Side-chain replacements in a minibinder for a staphylococcal protein

The target is a zinc ribbon domain-containing protein from Staphylococcus.

Target sequence: MSSSPDKNMDARKIERKFLKGLKKHINSIIKELLELYPHPRVFVIGKGSSINKEDSIYGKVFAMTHKCLYKAIEDYDEIVLVDEQFTSLICPRCNHKNKKNRTRNNHFHCQSCGYENPNDNVVASYNIAQRFWENNVTGKK

Starting binder sequence: MPRRRIIFIFLNPDGRLVRAAAEDPEDRDGRLVFRMYAPLFDLPLEELAALPDPEEVRRRVREAHERAERERYEFDPPPR

Folding the sequences together gives this model.
């Protein structure tokens, strides 16, 4: 019966095919974004701080997305990196940070003030936007 | 002049590729008000990989964009 070496080679071939297919789709996403959002615009990418990068498929996809974006943008486009760590755990209403704020089914429920959102990615997006603004626009308070 | 669009691309901790958009915030009486759009594309990687071709992906991004333009959010911090 074929053993570990053959399965490892097969797994790597499956992963490479998966990443190649994803790369094609990620490029299509980026192309559409460039068409939908004319200047003035800025691209903000998370630093990947909350992603386990060691040999993980997620870390590889993050790196691939970053590389695809840099290759696709125009010379005067700007890409800014923002630390996205904990952004799904911080209440946009009261700034309370708590691991329990993120609940089942990707819901958000602030344990301090009761703010709710059915999509914690909306919360994360706001917190990332706020961090971008605070760090990359003069007029920090 | 149109407000600058800020296009976010991030992979959240549960492995979903998320794209979102915002505009530069408005200053309303000393408070910054952010206008956010619903996530343009929020799929598990396996579902994204399973889409049949790049044109289907582009169509989904356009449709999500159109929905996001109708379903904008405003966020402002609470008063201190």
């Amino acid at each position: 019966m074929s053993s570990s070496p053959d399965k490892n080679m097969d797994a790597r071939k499956i992963e490479r095919k998966f990443l190649k297919g994803l790369k094609k789709h990620i490029n299509s996403i980026i192309k559409e974004l460039l068409e939908l959002y004319p200047h003035p615009r800025v691209f903000v990418i998370g630093k990947g701080s909350s992603i386990n990068k060691e040999d993980s498929i997620y870390g590889k996809v993050f790196a691939m997305t970053h590389k695809c974006l840099y290759k696709a943008i125009e010379d005067y486009d700007e890409i800014v990196l923002v630390d996205e760590q904990f952004t799904s755990l911080i209440c946009p209403r009261c700034n309370h940070k708590n691991k329990k704020n993120r609940t089942r089914n990707n819901h958000f429920h602030c344990q301090s003030c009761g703010y709710e959102n059915p999509n914690d990615n909306v919360v994360a997006s706001y917190n990332i936007a706020q961090r971008f603004w605070e760090n990359n626009v003069t007029g920090k308070k | 002049m149109p407000r600058r669009r800020i296009i976010f691309i991030f992979l959240n901790p549960d492995g979903r590729l998320v794209r979102a958009a915002a505009e530069d915030p408005e200053d309303r009486d000393g408070r910054l008000v952010f206008r956010m759009y619903a996530p343009l594309f929020d799929l598990p990687l396996e579902e994204l990989a399973a889409l049949p071709d790049p044109e289907e992906v582009r169509r989904r991004v356009r449709e999500a964009h159109e929905r996001a333009e109708r379903e904008r959010y405003e966020f402002d911090p609470p008063p201190r």

Every structure and binding effect here is a computer prediction, not a measurement.

Could F34Y cost the starting binder, our first reference, some of its grip on the target?

Prediction: No, the grip stays about as before. The binder's F34, on strand 4, lies against target residues Y126, A129, Q130 and W133. Tyrosine adds a hydroxyl and keeps only the W133 contact, so an aromatic ring beside that tryptophan may be enough. The reference changes only when a round improves on it, so F34 stays.

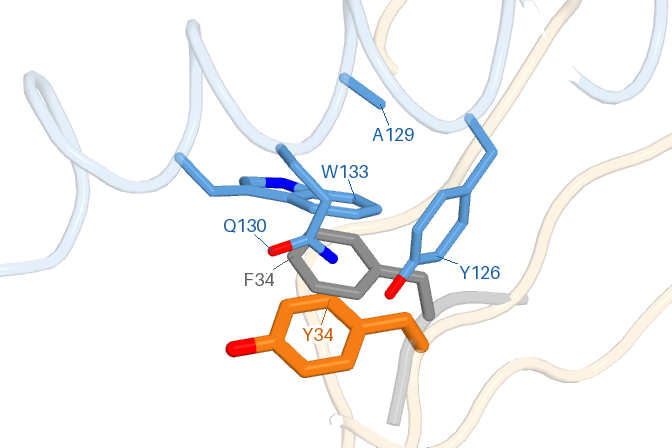
F34Y beside target Y126, A129, Q130 and W133, with the old side chain gray, the new one orange and target residues blue. Here and below, any dashes link polar atoms that lie close in one sampled model; some don't hold up in repeat predictions, and the text doesn't count them.

Would the I7L/F10I variant be a stronger or a weaker candidate for binding the target?

Prediction: Neither; it seems equivalent. Both positions are on binder strand 1, which pairs with a target strand. Leucine at 7 gives up target R41 but keeps Y37, F43 and the backbone hydrogen bonds to V42 and V44. Isoleucine at 10 loses target A124 but still meets I128. Although binder I9 drops its bond to target G46, the pairing appears to tolerate these hydrophobic replacements.

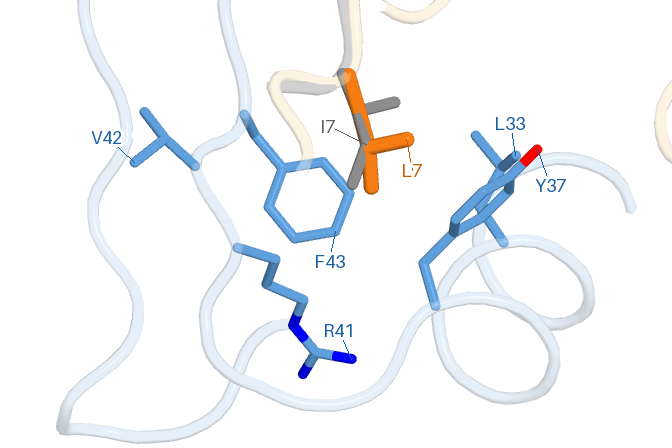
I7L among target L33, Y37, R41, V42 and F43.

What is the impact of E46K/L51A on binding strength?

Prediction: Binding strength decreases. Position 46, on binder helix 1, only grazes target F18 with either charge. In the following loop, alanine at 51 retains the backbone hydrogen bond to target H25 and also rests against that residue. The contacts do not explain the decline.

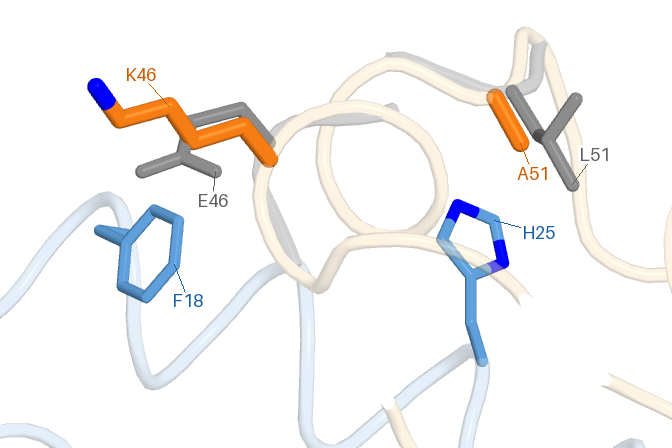
E46K and L51A near target F18 and H25.

Does the F8Y/L48H variant bind the target more tightly than the reference does?

Prediction: No, far less tightly. On strand 1, tyrosine at 8 meets the same target residues as phenylalanine: V44, I128 and A129. The larger rearrangement is on helix 1, where binder L48 nestles against target L22, H25 and I29, while histidine leaves them for I14. A polar ring probably suits that largely hydrophobic patch poorly, though the new hydroxyl at 8 could also carry a cost.

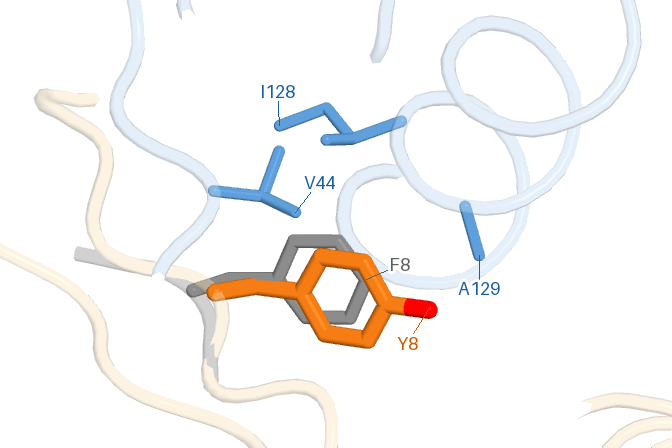
F8Y beside target V44, I128 and A129.

Put plainly, does P2R help or harm binding?

Prediction: Neither, really. Proline and arginine alike only skim target P40 from the binder's N-terminal loop. With so little contact, the side chain here probably matters little.

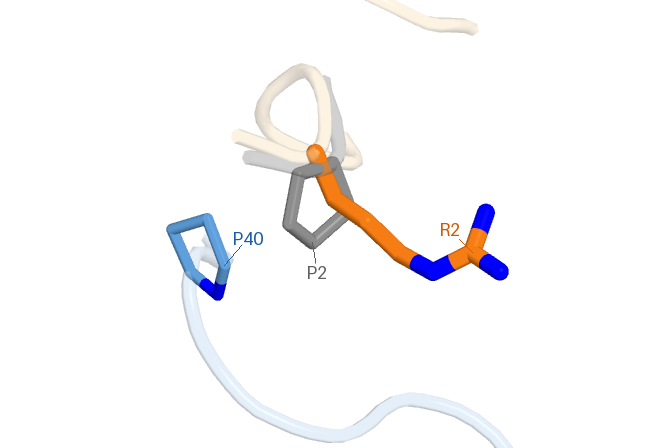
P2R near target P40.

Could D53K/V57L loosen the binder's hold on the target?

Prediction: Yes, the hold loosens greatly. Binder loop position 53 hardly reaches target H25 before or after. V57, on binder helix 2, fits against target H25, S28 and I29; leucine loses S28, and the binder's L48 also parts from I29. The longer side chain may upset a close fit between helices, but the charge reversal at 53 cannot be ruled out.

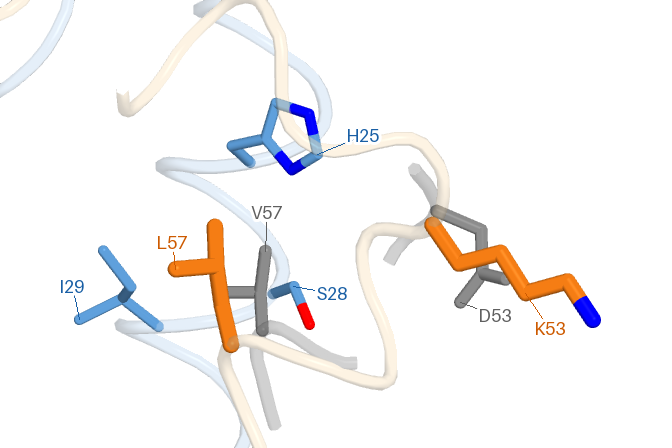
D53K and V57L with target H25, S28 and I29.

Is P13L/G15Y a stronger or a weaker candidate than the reference?

Prediction: Much weaker, it seems. In the reference, binder P13 sits in a loop at the fringe of target S50, and G15 opens strand 2 just within reach of target Y58. The variant cannot be placed reliably on the target, so its contacts are unknown. Proline and glycine often shape tight turns, and bulky replacements may distort this one.

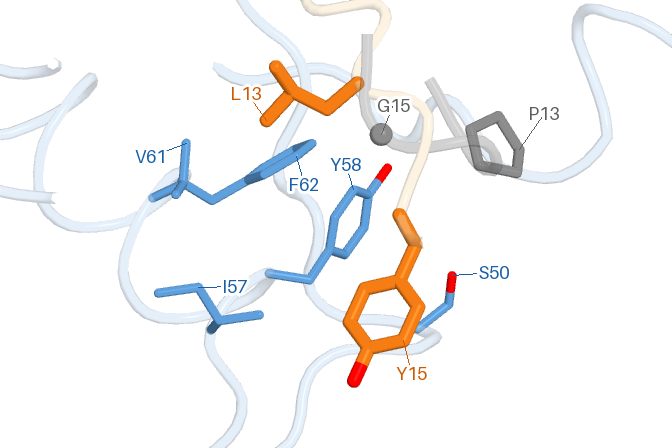
P13L and G15Y with target S50, I57, Y58, V61 and F62.

How does F8I/F41L affect binding strength?

Prediction: Binding strength increases. Isoleucine at 8 keeps target I128 and A129 and exchanges V44 for S125. On binder strand 5, leucine at 41 touches target I29 just as phenylalanine does. Smaller aliphatic groups may fit these sites more comfortably, and isoleucine's branched shape favors a strand, but neither replacement can be credited alone. This variant becomes the reference.

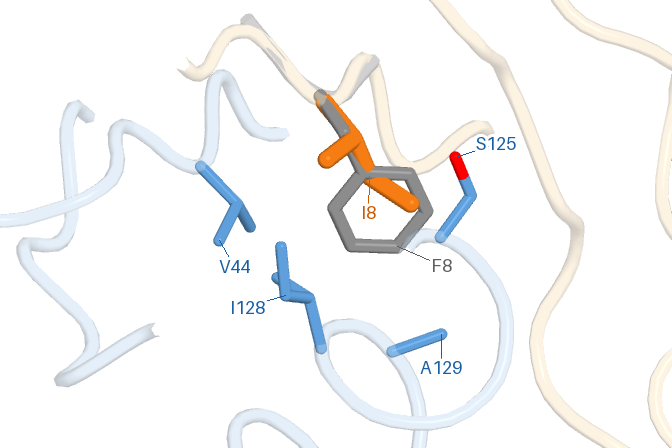
F8I among target V44, S125, I128 and A129.

Does adding N12I/Y73I give tighter binding than the new reference?

Prediction: No, binding is less tight. Binder N12, at the end of strand 1, hydrogen-bonds to target N121, which isoleucine's side chain cannot do. The nearby salt bridge from binder D14 to target R102 also disappears, and loop position 73 loses its hold on target V122. The missing polar links are a plausible cause, though this round cannot separate the replacements.

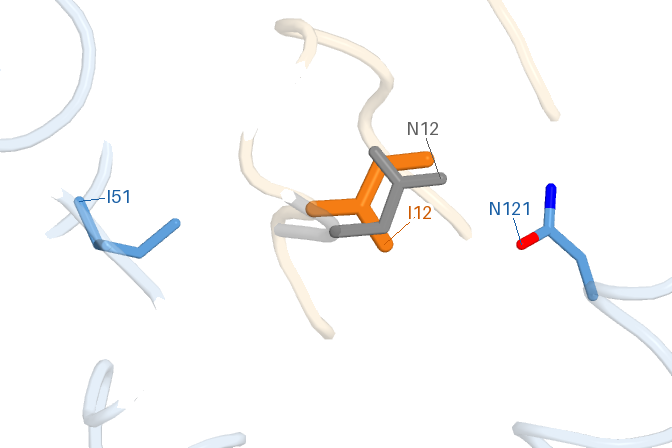
N12I near target I51 and N121.

Does R4Q/I6T help binding or harm it?

Prediction: It harms. Binder R4, just ahead of strand 1, lies along target P40, V42 and F132, whereas glutamine reaches only V42. Threonine at 6 keeps target F132 but shifts from V44 to V42. Both new side chains are smaller, and they probably cover this hydrophobic surface less well.

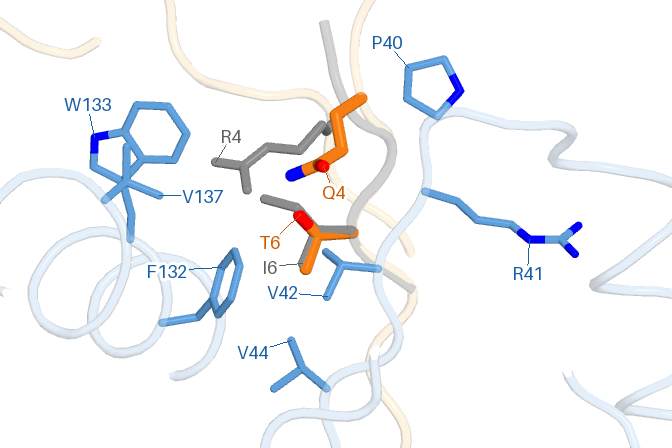
R4Q and I6T with target residues including P40, V42, V44 and F132.

Could F10Y/D76P cost the binder some of its grip?

Prediction: No, the grip tightens. Tyrosine at 10 preserves the ring's contacts with target A124, S125 and I128, and adds hydrogen bonds to S125 and the backbone of N121. In the binder's C-terminal loop, proline at 76 trades a backbone hydrogen bond to target Y126 for packing against it, while neighboring P77 gains target Y115. The new bonds, a stiffer loop or both could be responsible. Both replacements join the reference.

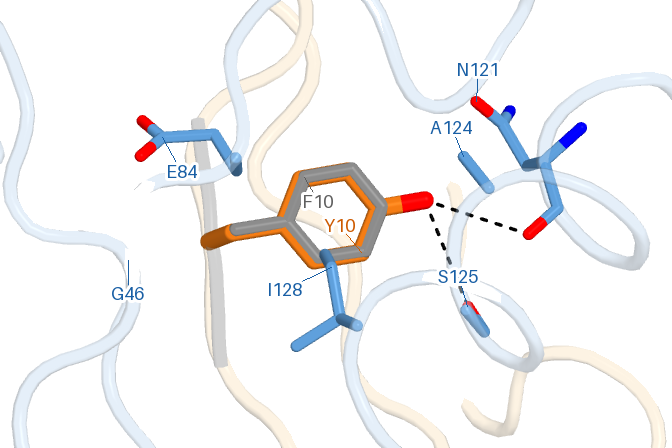
F10Y with target residues including N121, A124, S125 and I128.

Would F34L/D42N make a stronger or a weaker candidate?

Prediction: Weaker, it seems. Leucine at 34 keeps target Y126 but loses A129, Q130 and W133. On binder strand 5, neutral asparagine at 42 no longer makes the aspartate's hydrogen bond to target N121. Either loss could matter. The tolerated tyrosine at 34 retains W133, which fits the idea that this site prefers an aromatic ring.

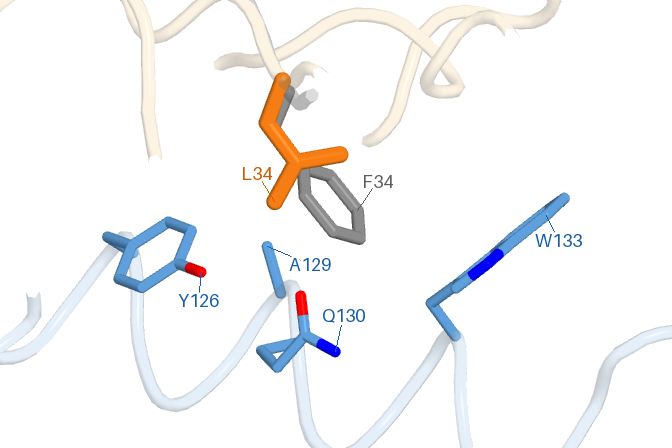
F34L beside target Y126, A129, Q130 and W133.

What does Y73L do to binding strength?

Prediction: Binding strength is essentially unaffected. The binder's tyrosine leans on target V122, while leucine finds no lasting partner. That contact therefore looks dispensable, which points toward N12I as the likelier problem in the earlier N12I/Y73I round. The reference keeps Y73.

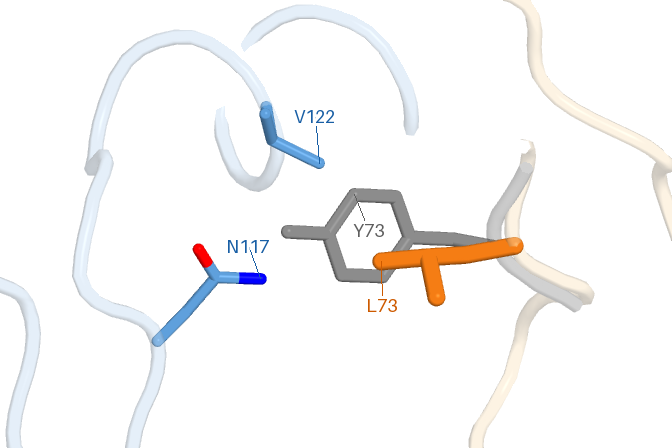
Y73L near target N117 and V122.

Does the P25D/P76V variant bind more tightly than the reference?

Prediction: No, far less tightly. These binder loop prolines each rest on an aromatic target residue, P25 on W133 and P76 on Y126. Aspartate at 25 makes no stable contact, valine at 76 only brushes Y126, and binder P77 loses target Y115. Proline both packs well on aromatic rings and restrains the backbone, so the pair may sacrifice contact and loop shape together.

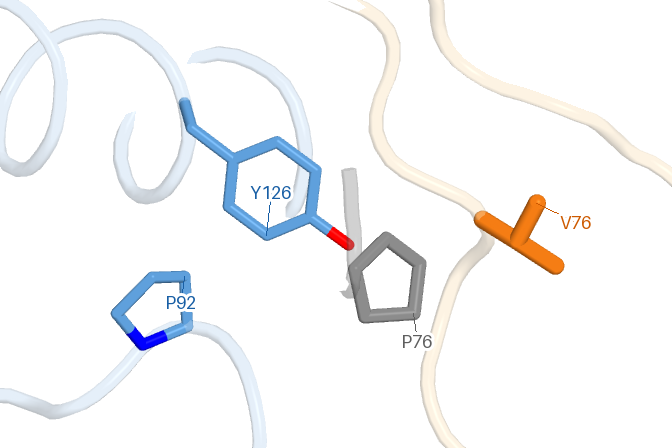
P76V near target P92 and Y126.

Is L40F a help or a harm to binding?

Prediction: Neither, really. On binder strand 5, leucine makes only glancing contact with target L33 and Y37, while the larger phenylalanine settles against both. There seems to be room for a ring, but the added contact brings no clear predicted benefit, and L40 stays.

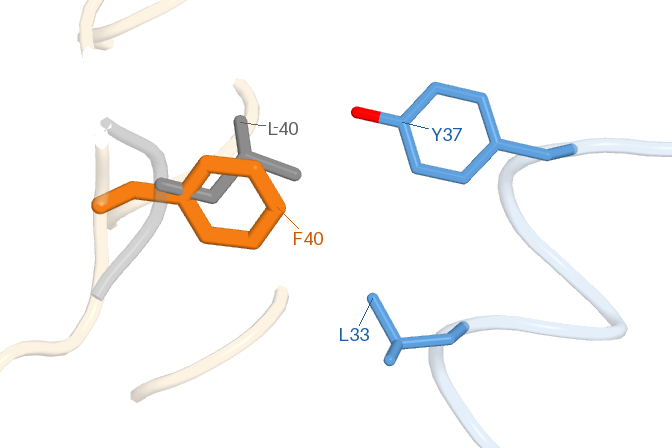
L40F beside target L33 and Y37.

Could M36H/P77D weaken the binder's grip?

Prediction: Yes, the grip loosens. Methionine at 36, on binder strand 4, spans target S125 and Y126; histidine holds only Y126. Aspartate at 77 replaces proline's packing against target P92, R93 and Y115 with a salt bridge to R93. The new charge pair apparently fails to make up for what the replacements give away.

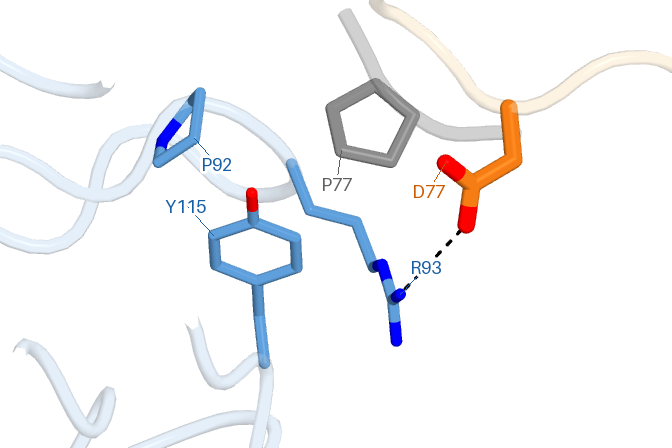
P77D with target P92, R93 and Y115.

Would the R19V variant be a stronger or a weaker candidate?

Prediction: Stronger, it seems. Arginine on binder strand 2 lies against target I29 and L33, placing a charge by a hydrophobic surface with no salt bridge to the target. Valine touches only L33, but it is nonpolar and well suited to a strand, which may outweigh its shorter reach. As the sole replacement, R19V accounts for the predicted gain, and it enters the reference.

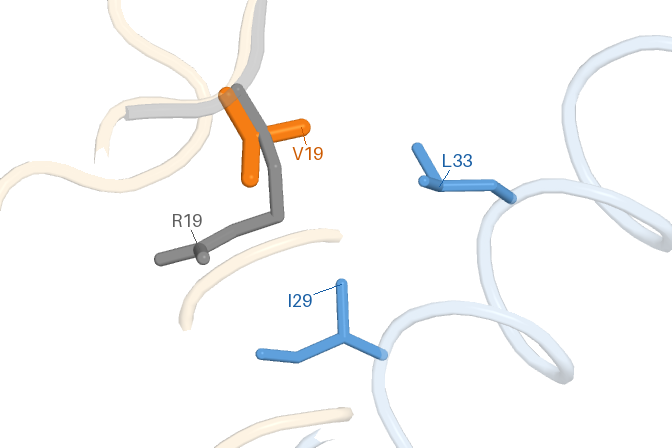
R19V beside target I29 and L33.

What impact does V61I have on binding strength?

Prediction: Binding strength stays about the same. On binder helix 2, valine touches target E32, and isoleucine extends to I29 as well. Meanwhile, binder P54 loses target K24 and binder V57 loses target H25, so gains and losses may cancel. The reference keeps V61.

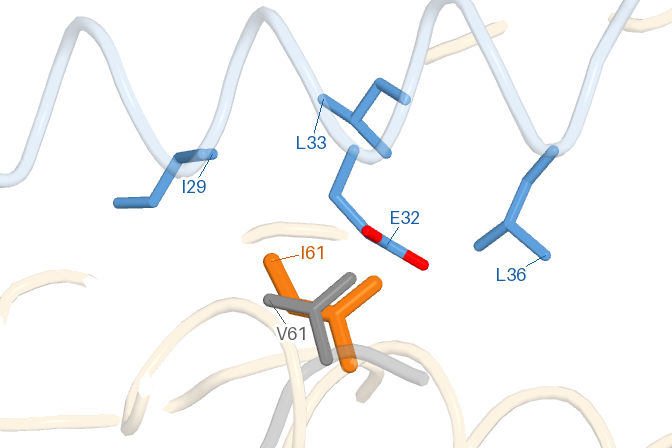
V61I among target I29, E32, L33 and L36.

Does the Y10F/P77D variant bind more tightly than the reference does?

Prediction: No, about as tightly. Phenylalanine at 10 loses the hydrogen bond to target N121 but sits against A124, S125 and I128. Aspartate at 77 gives up target P92, R93 and Y115, this time without a salt bridge. Unless the effects offset each other, neither the hydroxyl nor this proline is essential. That hints at larger roles for D76P and M36H in their rounds, though neither is tested alone.

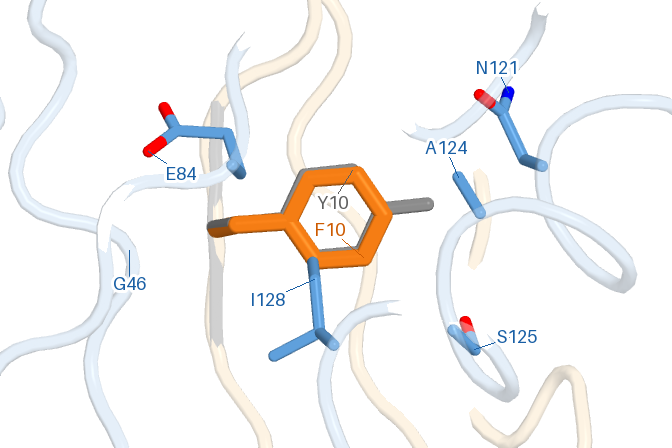
Y10F with target residues including N121, A124, S125 and I128.

The best design in the series carries F8I/F10Y/R19V/F41L/D76P. It is predicted to bind far better than the starting design, and its interface is modelled with confidence.

Final binder sequence: MPRRRIIIIYLNPDGRLVVAAAEDPEDRDGRLVFRMYAPLLDLPLEELAALPDPEEVRRRVREAHERAERERYEFPPPPR

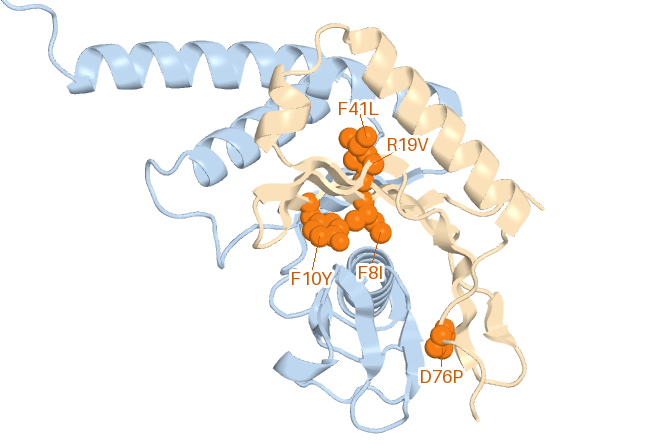
The final complex, with the target pale blue, the binder pale orange and side chains that differ from the start shown as orange spheres.

For this target, the predictions favor a binder whose first strand pairs with the target backbone from P40 to G46, through binder R5, I7 and I9. Around that pairing they favor hydrophobic side chains: isoleucine at binder positions 6 and 8, tyrosine or phenylalanine at 10, and compact V19 and L41 facing target L33 and I29. Valine over arginine at 19 is the one improvement traced to a single replacement. Binder L48 and V57 appear to supply a close fit around target H25 and I29.

Along the target helix running from N121 to W133, the predictions favor an aromatic ring at binder position 34, methionine at 36, prolines at 25 and 76, and hydrogen-bonding partners for N121 at 12 and 42. Binder positions 2, 40, 61 and 73 tolerate the replacements tried.

The changes to avoid are inferred from paired replacements, so each is less certain. The largest predicted losses accompany bulky residues in the binder's P13 to G15 turn, a polar ring at 48, a longer side chain at 57, and removal of the prolines at 25 and 76. The predictions also favor keeping binder R4 and I6 over smaller polar residues, and leaving E46 and L51 as they are.